# Reading a minibinder's interface with a PTS EIIB domain

The starting design is a 68-residue minibinder with three helices, two of which lie against its target, a bacterial PTS EIIB type-2 domain-containing protein. All structures and binding effects described here come from computation rather than experiment.

Target sequence: MKKLSIISVCGSGTVTSSMIANKVKDLLEDNGYSASTVEVNPAGVDALLSSGTYDIIVHTSPLLADYDLPTINSVGFLTGMGEEEFIEKLLSTAKEIAGE

Starting binder sequence: SNSEDEELEEFRERLEEVLDALAEDAKQGDKEGAIDLARSILDNIKENGNPKQIAIAEELFDAFFAAQ

Co-folded model of the target and the binder:
Amino acid sequence: MKKLSIISVCGSGTVTSSMIANKVKDLLEDNGYSASTVEVNPAGVDALLSSGTYDIIVHTSPLLADYDLPTINSVGFLTGMGEEEFIEKLLSTAKEIAGE
Amino acid sequence: SNSEDEELEEFRERLEEVLDALAEDAKQGDKEGAIDLARSILDNIKENGNPKQIAIAEELFDAFFAAQ
Repeated sequence: MKKLSIISVCGSGTVTSSMIANKVKDLLEDNGYSASTVEVNPAGVDALLSSGTYDIIVHTSPLLADYDLPTINSVGFLTGMGEEEFIEKLLSTAKEIAGE
Repeated sequence: SNSEDEELEEFRERLEEVLDALAEDAKQGDKEGAIDLARSILDNIKENGNPKQIAIAEELFDAFFAAQ
């Protein structure tokens, strides 16, 4: 089982944050990955990166810094507008991490 | 049924689901964050959507903003 650790960044609140994190997790699991997601607002990203190892950041809100791991805007996956592009980008990134 | 009409109805339903989540976030005390994300979503749809998708989004998001 290929494992991925995801940071899901949302600047709104718990309901919306959980919605997008769950959709991302379900997508990855449907495509053969064991995905874990951690939800955080933009201000909390630095603390997570300093205390753990993660593979991908997905975000609905602007990131406060340029991080040294793949980052993908997930607004399109939330709304369906640009969903195919998000899915392609996420799965391509996952494949590179798992099969590199 | 018309494939385009079905796709537009699914798009409307998806936006209503998102706006329900944003409304609940606002109710729980995350009003500024919910409004900011809603604005960002509407801007994304206006930049990337076709005229029918944009019209649906403007209707739904304008109502959301007015209610806040």

On the binder's first helix, Asp25 hydrogen-bonds to target Ser12 and Thr16 and to the backbone from Gly13 through Thr16. Binder Val18 rests against target Leu78. Binder Arg14 bonds to the backbone of target Phe77 and Leu78 and forms a salt bridge with Glu83, although the target's like-charged Lys23 is nearby.

On the second helix, binder Leu37 meets target Ser12 and Thr60, and binder Asn44 meets target Val75. Binder Phe11, Ile45 and Gln53, one from each helix, gather around target Met81.

Each mutant is made from, and compared with, the best design so far, called the template.

## A21S/Q53R

Under A21S/Q53R, predicted affinity moves sharply downward. Binder Ser21, on the first helix, gains hydrogen bonds to target Thr16 but loses alanine's contact with target Met19. Binder Arg53 lies against target Met81, as glutamine did. These contacts do not explain so large a loss, and the starting design remains the template.

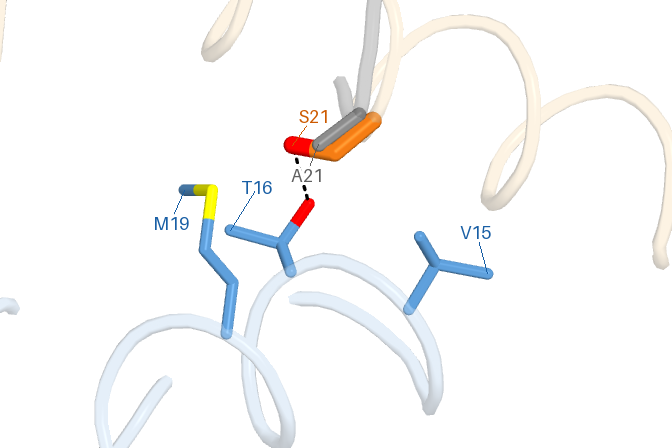
A21S beside target Val15, Thr16 and Met19, with the old side chain gray, the new one orange and target residues blue. Only one of the repeated predictions is pictured each time, with dashes for its possible hydrogen bonds; the text follows the consensus of the predictions, so the two can differ.

## A21S/S40L/N48K

Bottom line on A21S/S40L/N48K: improved predicted binding. Binder Ser21 again bonds to target Thr16, this time keeping Met19 in reach. On the binder's second helix, Leu40 finds a nonpolar partner in target Pro62, where serine had no lasting contact, while Lys48 only grazes target Met81, as asparagine did.

Ser21 appears in both a loss and a gain, so its companions seem to matter. All three substitutions enter the template.

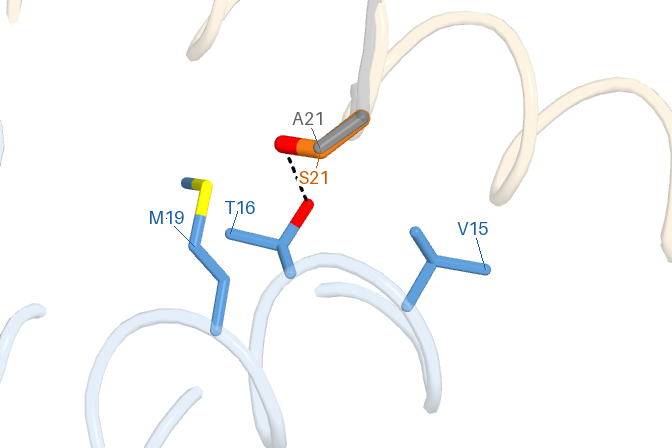
A21S with target Val15, Thr16 and Met19.

## I41M

If I had to sum up the prediction for I41M in a word, it'd be better. Isoleucine on the binder's second helix scarcely reaches target Val75, Leu78 and Thr79, whereas methionine settles against the latter two. Its longer, flexible side chain probably spans a gap.

Nearby, binder Leu37 gains target Leu78, and binder Asn44 gains hydrogen bonds to target Thr79 and the Met81 backbone. Binder Leu15 and Leu40 lose their packing against target Thr79 and Pro62, respectively. Met41 is carried forward.

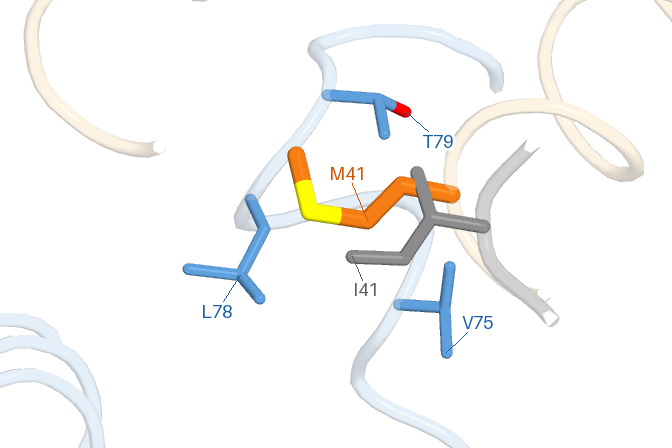
I41M with target Val75, Leu78 and Thr79.

## R14M/G33N

Under R14M/G33N, modelled affinity falls steeply. Binder Met14 touches target Leu78 and Thr79, but its uncharged side chain cannot reproduce arginine's backbone bonds or the salt bridge to target Glu83. Binder Asn33 adds a bond to the target's Gly11 backbone, while binder Ser21 loses its bonds to target Thr16. Removing arginine is a plausible cause, though the pair does not isolate it. Neither substitution is kept.

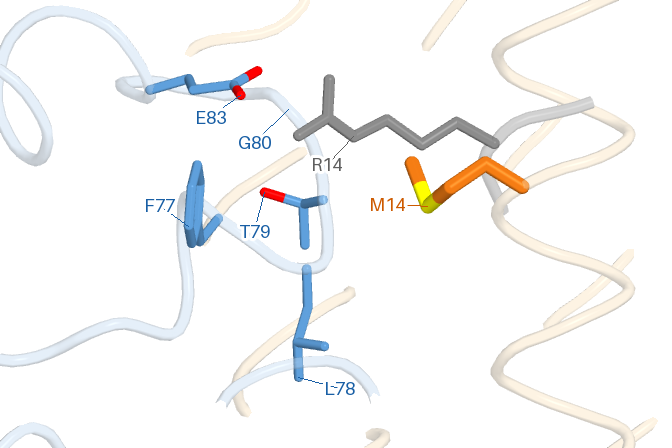
R14M with target Phe77, Leu78, Thr79, Gly80 and Glu83.

## S21F/D30H/N44F

Bottom line on S21F/D30H/N44F: poorer computed binding. Binder Phe21 lies against target Val15 and Met19, and binder Phe44 against target Gly76, Thr79 and Met81, but the hydrogen bonds at both positions disappear. His30, in a binder loop, keeps aspartate's contact with target Gly13. Aromatic packing seems a poor exchange for those polar links, and the template stands.

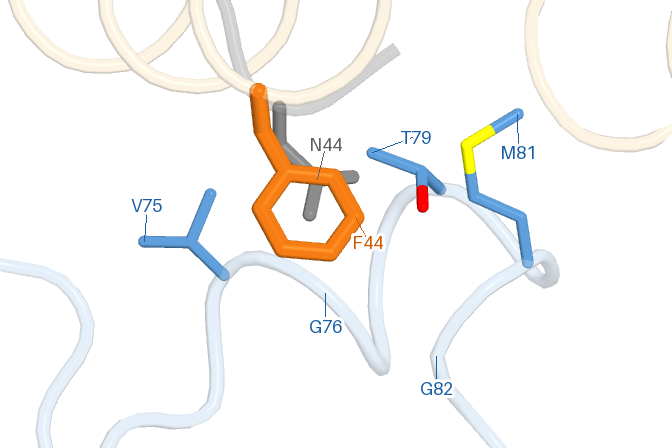
N44F with target Val75, Gly76, Thr79 and Met81.

## E17K/V18F/N44T

Summed up briefly, the prediction for E17K/V18F/N44T is much worse. No reliable bound arrangement emerges, so the new contacts are unknown. In the template, binder Glu17 skims target Met19 and Lys23, binder Val18 fits against target Met19 and Leu78, and binder Asn44 bonds to target Thr79 and Met81. Charge repulsion, crowding and shortened reach are all possible causes. The mutant is dropped.

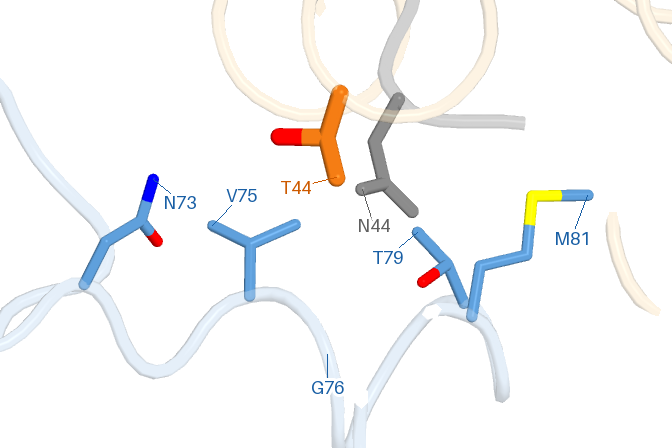
N44T with target Val75, Gly76, Thr79 and Met81.

## E17R/D25H/Q53R

Under E17R/D25H/Q53R, expected affinity drops a long way. Binder His25 touches target Gly13 and Thr14 but makes none of aspartate's hydrogen bonds. Binder Arg17 finds no steady partner, and binder Arg53 stays against target Met81.

Asp25 sits where a target loop becomes a helix. Backbone NH groups are typically exposed at such places and suit a compact carboxylate, so losing it probably hurts. The template is unchanged.

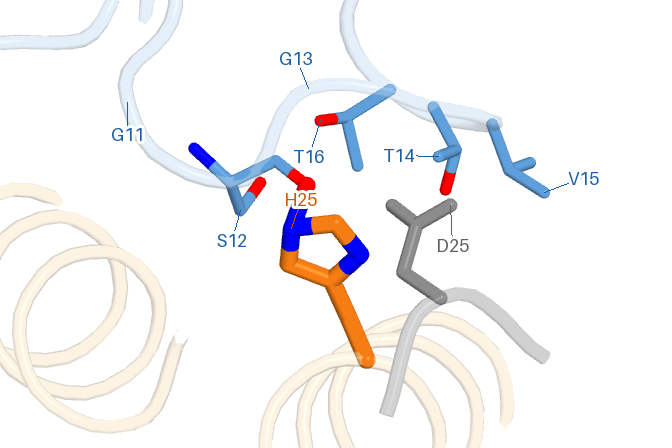
D25H with the target stretch from Gly11 to Thr16.

## S21H/G33L/K48V

Bottom line on S21H/G33L/K48V: far poorer predicted binding. Binder His21 touches target Val15 and gives up serine's bonds to Thr16, which also loses its bond to the backbone of binder Leu22. Binder Leu33 presses against target Gly11, and binder Val48 retains target Met81. Added bulk at positions 21 and 33 may disturb the fit. Nothing is carried forward.

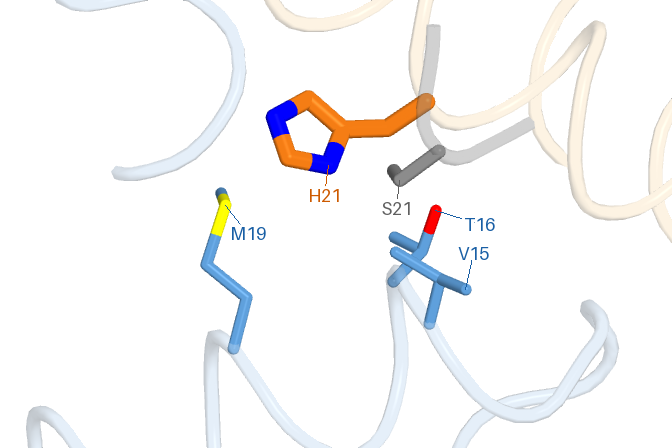
S21H with target Val15, Thr16 and Met19.

## E24A/D25F

In two words, the prediction for E24A/D25F is far worse. Binder Ala24 loses glutamate's contact with target Val15. Binder Phe25 lies against target Ser12 and Gly13, but its ring cannot replace aspartate's hydrogen bonds. Even the distant salt bridge from binder Arg14 to target Glu83 goes, suggesting that the first helix sits differently. The template stays.

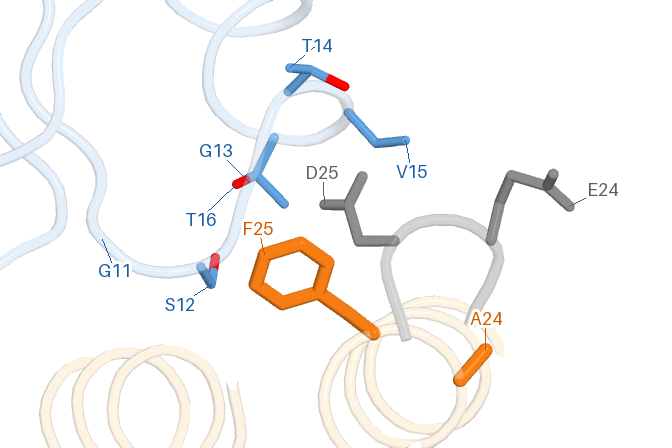
D25F and E24A with target Gly11 through Thr16.

## L37F

Under L37F, computed affinity moves far downward. Binder Leu37 fits among target Ser12, Thr60 and Leu78; with phenylalanine, the binder cannot be placed with confidence. This lone substitution accounts for the loss, perhaps because a broad, rigid ring does not fit the space, however hydrophobic it is. Leucine is retained.

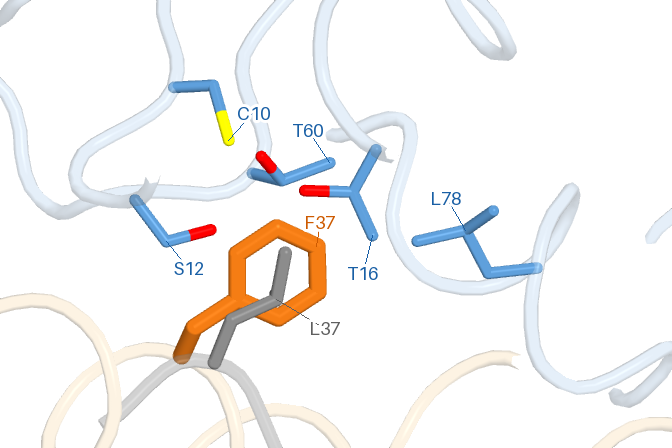
L37F with target Cys10, Ser12, Thr16, Thr60 and Leu78.

## E10R/D30H

Bottom line on E10R/D30H: predicted binding essentially unaffected. Binder position 10, on the first helix, has no lasting target contact with either charge. Binder His30 meets target Gly13 just as aspartate does. With no clear gain, the template is kept.

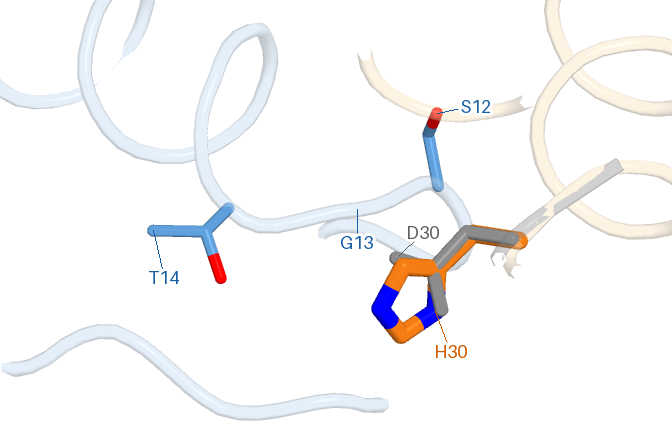
D30H with target Ser12, Gly13 and Thr14.

## D30H

If I had to sum up the modelled effect of D30H in a word, it'd be neutral. The contact with target Gly13 persists, and binder Ser21 adds a bond to the target's Thr16 backbone without evident benefit. The binder's loop apparently does not need a negative charge here. The template keeps Asp30.

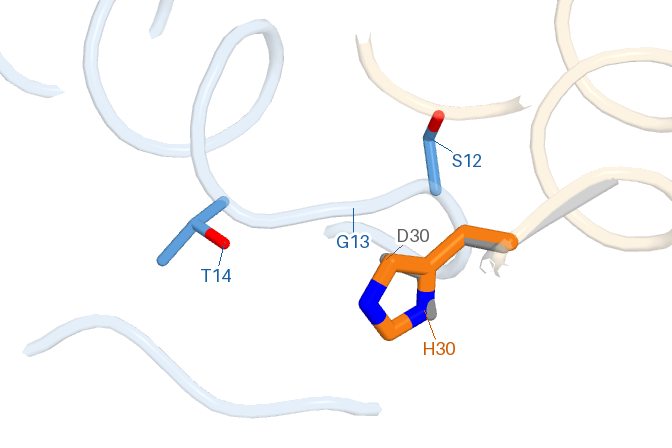
D30H beside target Ser12 through Thr14.

## S21P/N44H

Under S21P/N44H, predicted affinity declines sharply. Binder His44 preserves asparagine's bonds to target Thr79 and Met81. Binder Pro21 keeps the backbone bond to target Thr16 but lacks serine's hydroxyl bond. The contact changes look modest for such a loss; proline's tendency to strain a helix may contribute. Both substitutions are discarded.

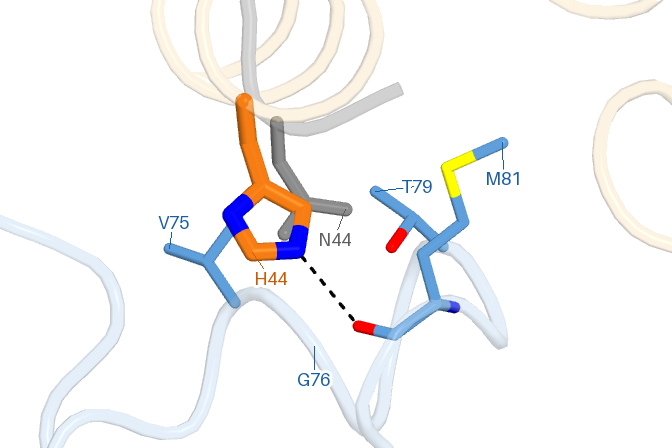
N44H with target Val75, Gly76, Thr79 and Met81.

## R14Y

Bottom line on R14Y: much poorer modelled binding. Binder Tyr14 still bonds to the target's Leu78 backbone, but the bond to Phe77 and the salt bridge with Glu83 vanish. As with R14M/G33N, binder Val18 loses target Leu78 and binder Ser21 loses its bonds to target Thr16. Arginine's charge and multiple hydrogen-bond donors appear to help seat the whole helix, and it stays in the template.

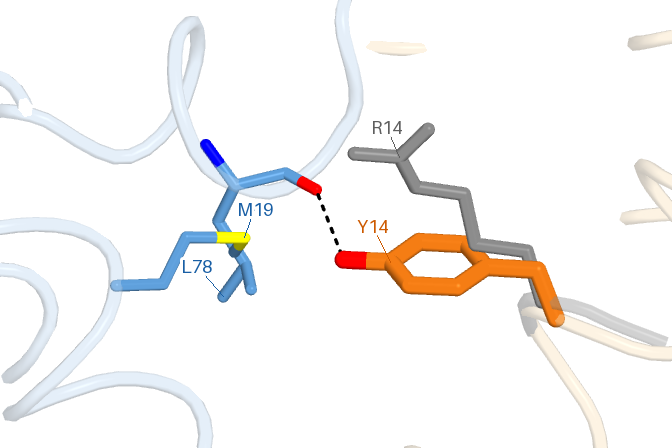
R14Y with target Met19 and Leu78, the old binder overlaid on the new pose.

## F11H/E17T

In a word, the prediction for F11H/E17T is better. Both positions lie on the binder's first helix. Phe11 rests against target Met81, whereas His11 only brushes target Thr79 and Met81. Binder Thr17 skims target Met19, without glutamate's faint contact with target Lys23. The contacts do not explain the gain, and neither substitution can be credited alone. Both join the template.

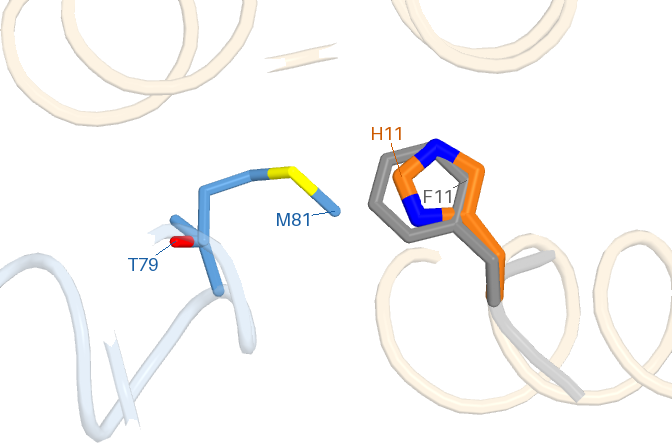
F11H with target Thr79 and Met81.

## V18L/D25F

Under V18L/D25F, expected affinity falls heavily. Binder Leu18 keeps valine's contact with target Leu78, but binder Phe25 reduces an entire hydrogen-bond network to packing against target Gly13. The loss echoes the earlier replacements of Asp25, making that position the likelier cause. The template holds.

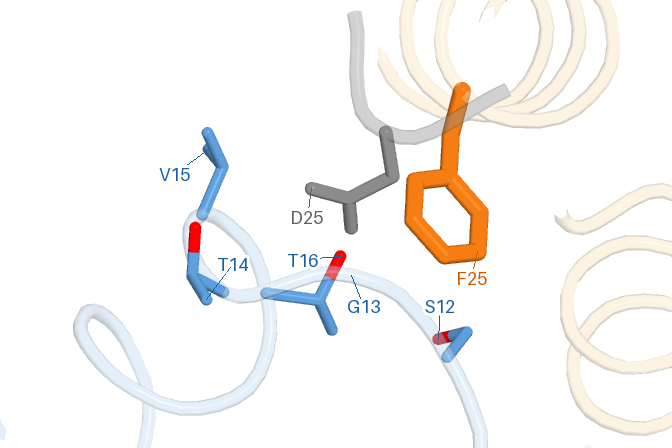
D25F with target Ser12 through Thr16.

## S21A/G33A/N44H

Bottom line on S21A/G33A/N44H: far poorer computed binding. Binder Ala21 trades serine's bonds to target Thr16 for contact with Val15, and binder Ala33 reaches target Gly11. Binder His44 keeps the bond to target Thr79 but loses the one to the Met81 backbone. Thinner hydrogen bonding on both helices may be responsible. None of the three is kept.

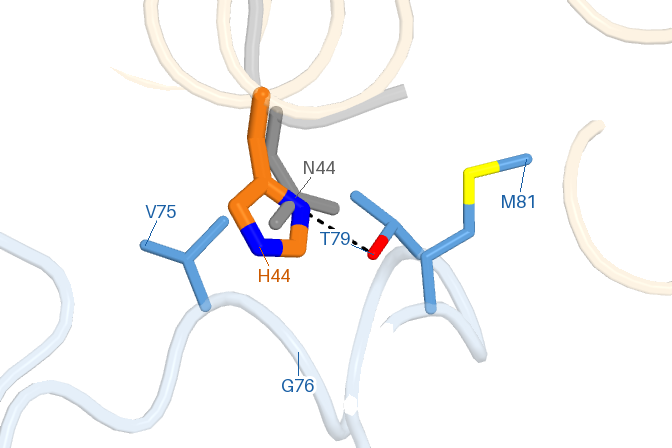
N44H beside target Val75, Gly76, Thr79 and Met81.

## L15E/V18Y/N44I

Put briefly, L15E/V18Y/N44I is predicted to be much worse. No dependable pose emerges, so explanations are conjecture. Binder Glu15 puts a charge where leucine grazed target Thr79, and binder Tyr18 adds bulk where valine met target Leu78. Binder Ile44 lacks the amide that bonded to target Thr79 and Met81. The template is unchanged.

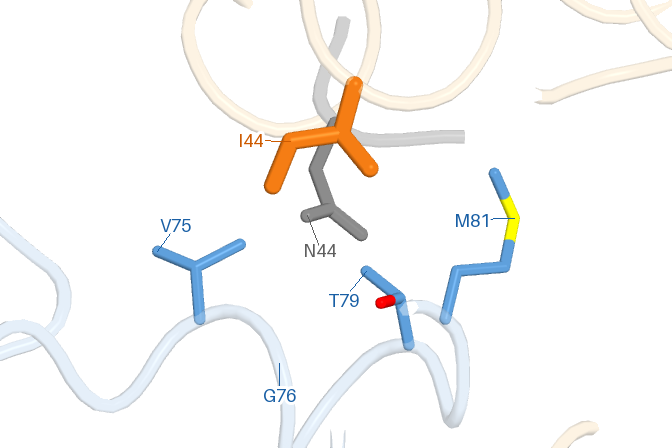
N44I with target Val75, Gly76, Thr79 and Met81.

## L15F/S21H/D30N

Under L15F/S21H/D30N, predicted affinity moves steeply downward. Binder Phe15 gains packing against target Thr79 and Met81, and binder Asn30 bonds to the backbone of target Gly11 and Ser12. However, binder His21 lies against target Val15 and Met19, and neither it nor binder Leu22 bonds to target Thr16. Those losses may outweigh the additions, and the mutant is set aside.

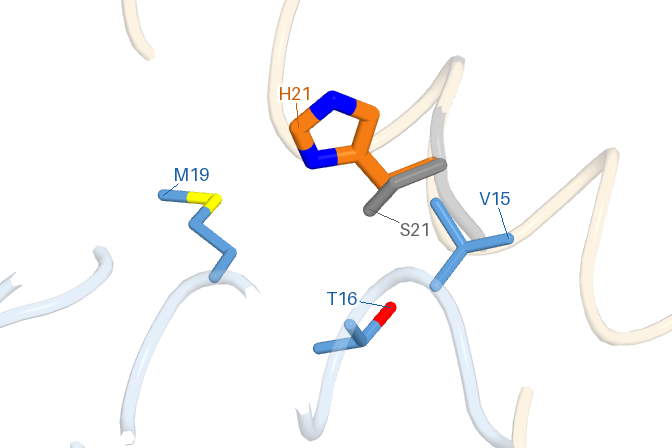
S21H beside target Val15, Thr16 and Met19.

## The resulting design: F11H/E17T/A21S/S40L/I41M/N48K

The best design is the template reached with F11H/E17T. It is predicted to bind far better than the starting design, and its interface is modelled with confidence.

Final binder sequence: SNSEDEELEEHRERLETVLDSLAEDAKQGDKEGAIDLARLMLDNIKEKGNPKQIAIAEELFDAFFAAQ

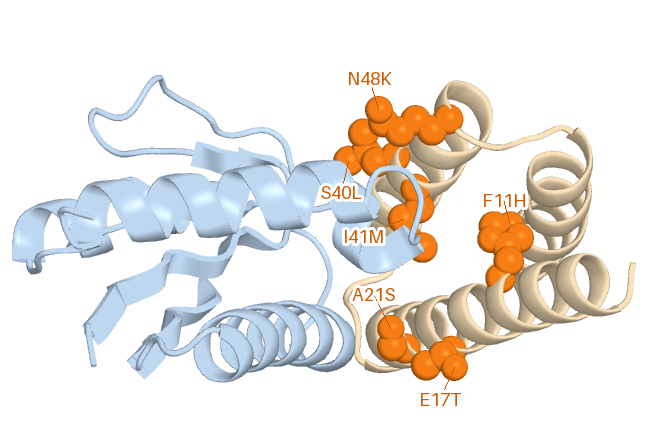
The whole final complex, with the target pale blue, the binder pale orange and side chains that differ from the start as orange spheres.

## What this target wants from a binder

The predictions favor polar anchors along the binder's first helix: Asp25 for the target's Ser12 to Thr16 stretch, a small hydroxyl-bearing Ser21 for target Thr16, and Arg14 for target Glu83 and the Phe77 and Leu78 backbone. Only Arg14 is tested alone; the other two are inferred from combined substitutions.

They also favor aliphatic packing around target Leu78, supplied by binder Val18, Leu37 and Met41, with single substitutions supporting the latter two. Alongside, binder Asn44 offers an amide to target Thr79 and the Met81 backbone. Binder Ile45, Lys48 and Gln53 surround that methionine, and in the final model Lys48 also forms a salt bridge with target Glu85.

The predictions argue against replacing the polar anchors or putting an aromatic ring at binder position 37. Less directly, they disfavor rings at positions 18, 21 and 44, anything larger than glycine at 33, and arginine at 53. Binder positions 10 and 30 tolerate the charge changes in E10R/D30H. On this surface, new packing looks most useful when it leaves the existing hydrogen bonds in place.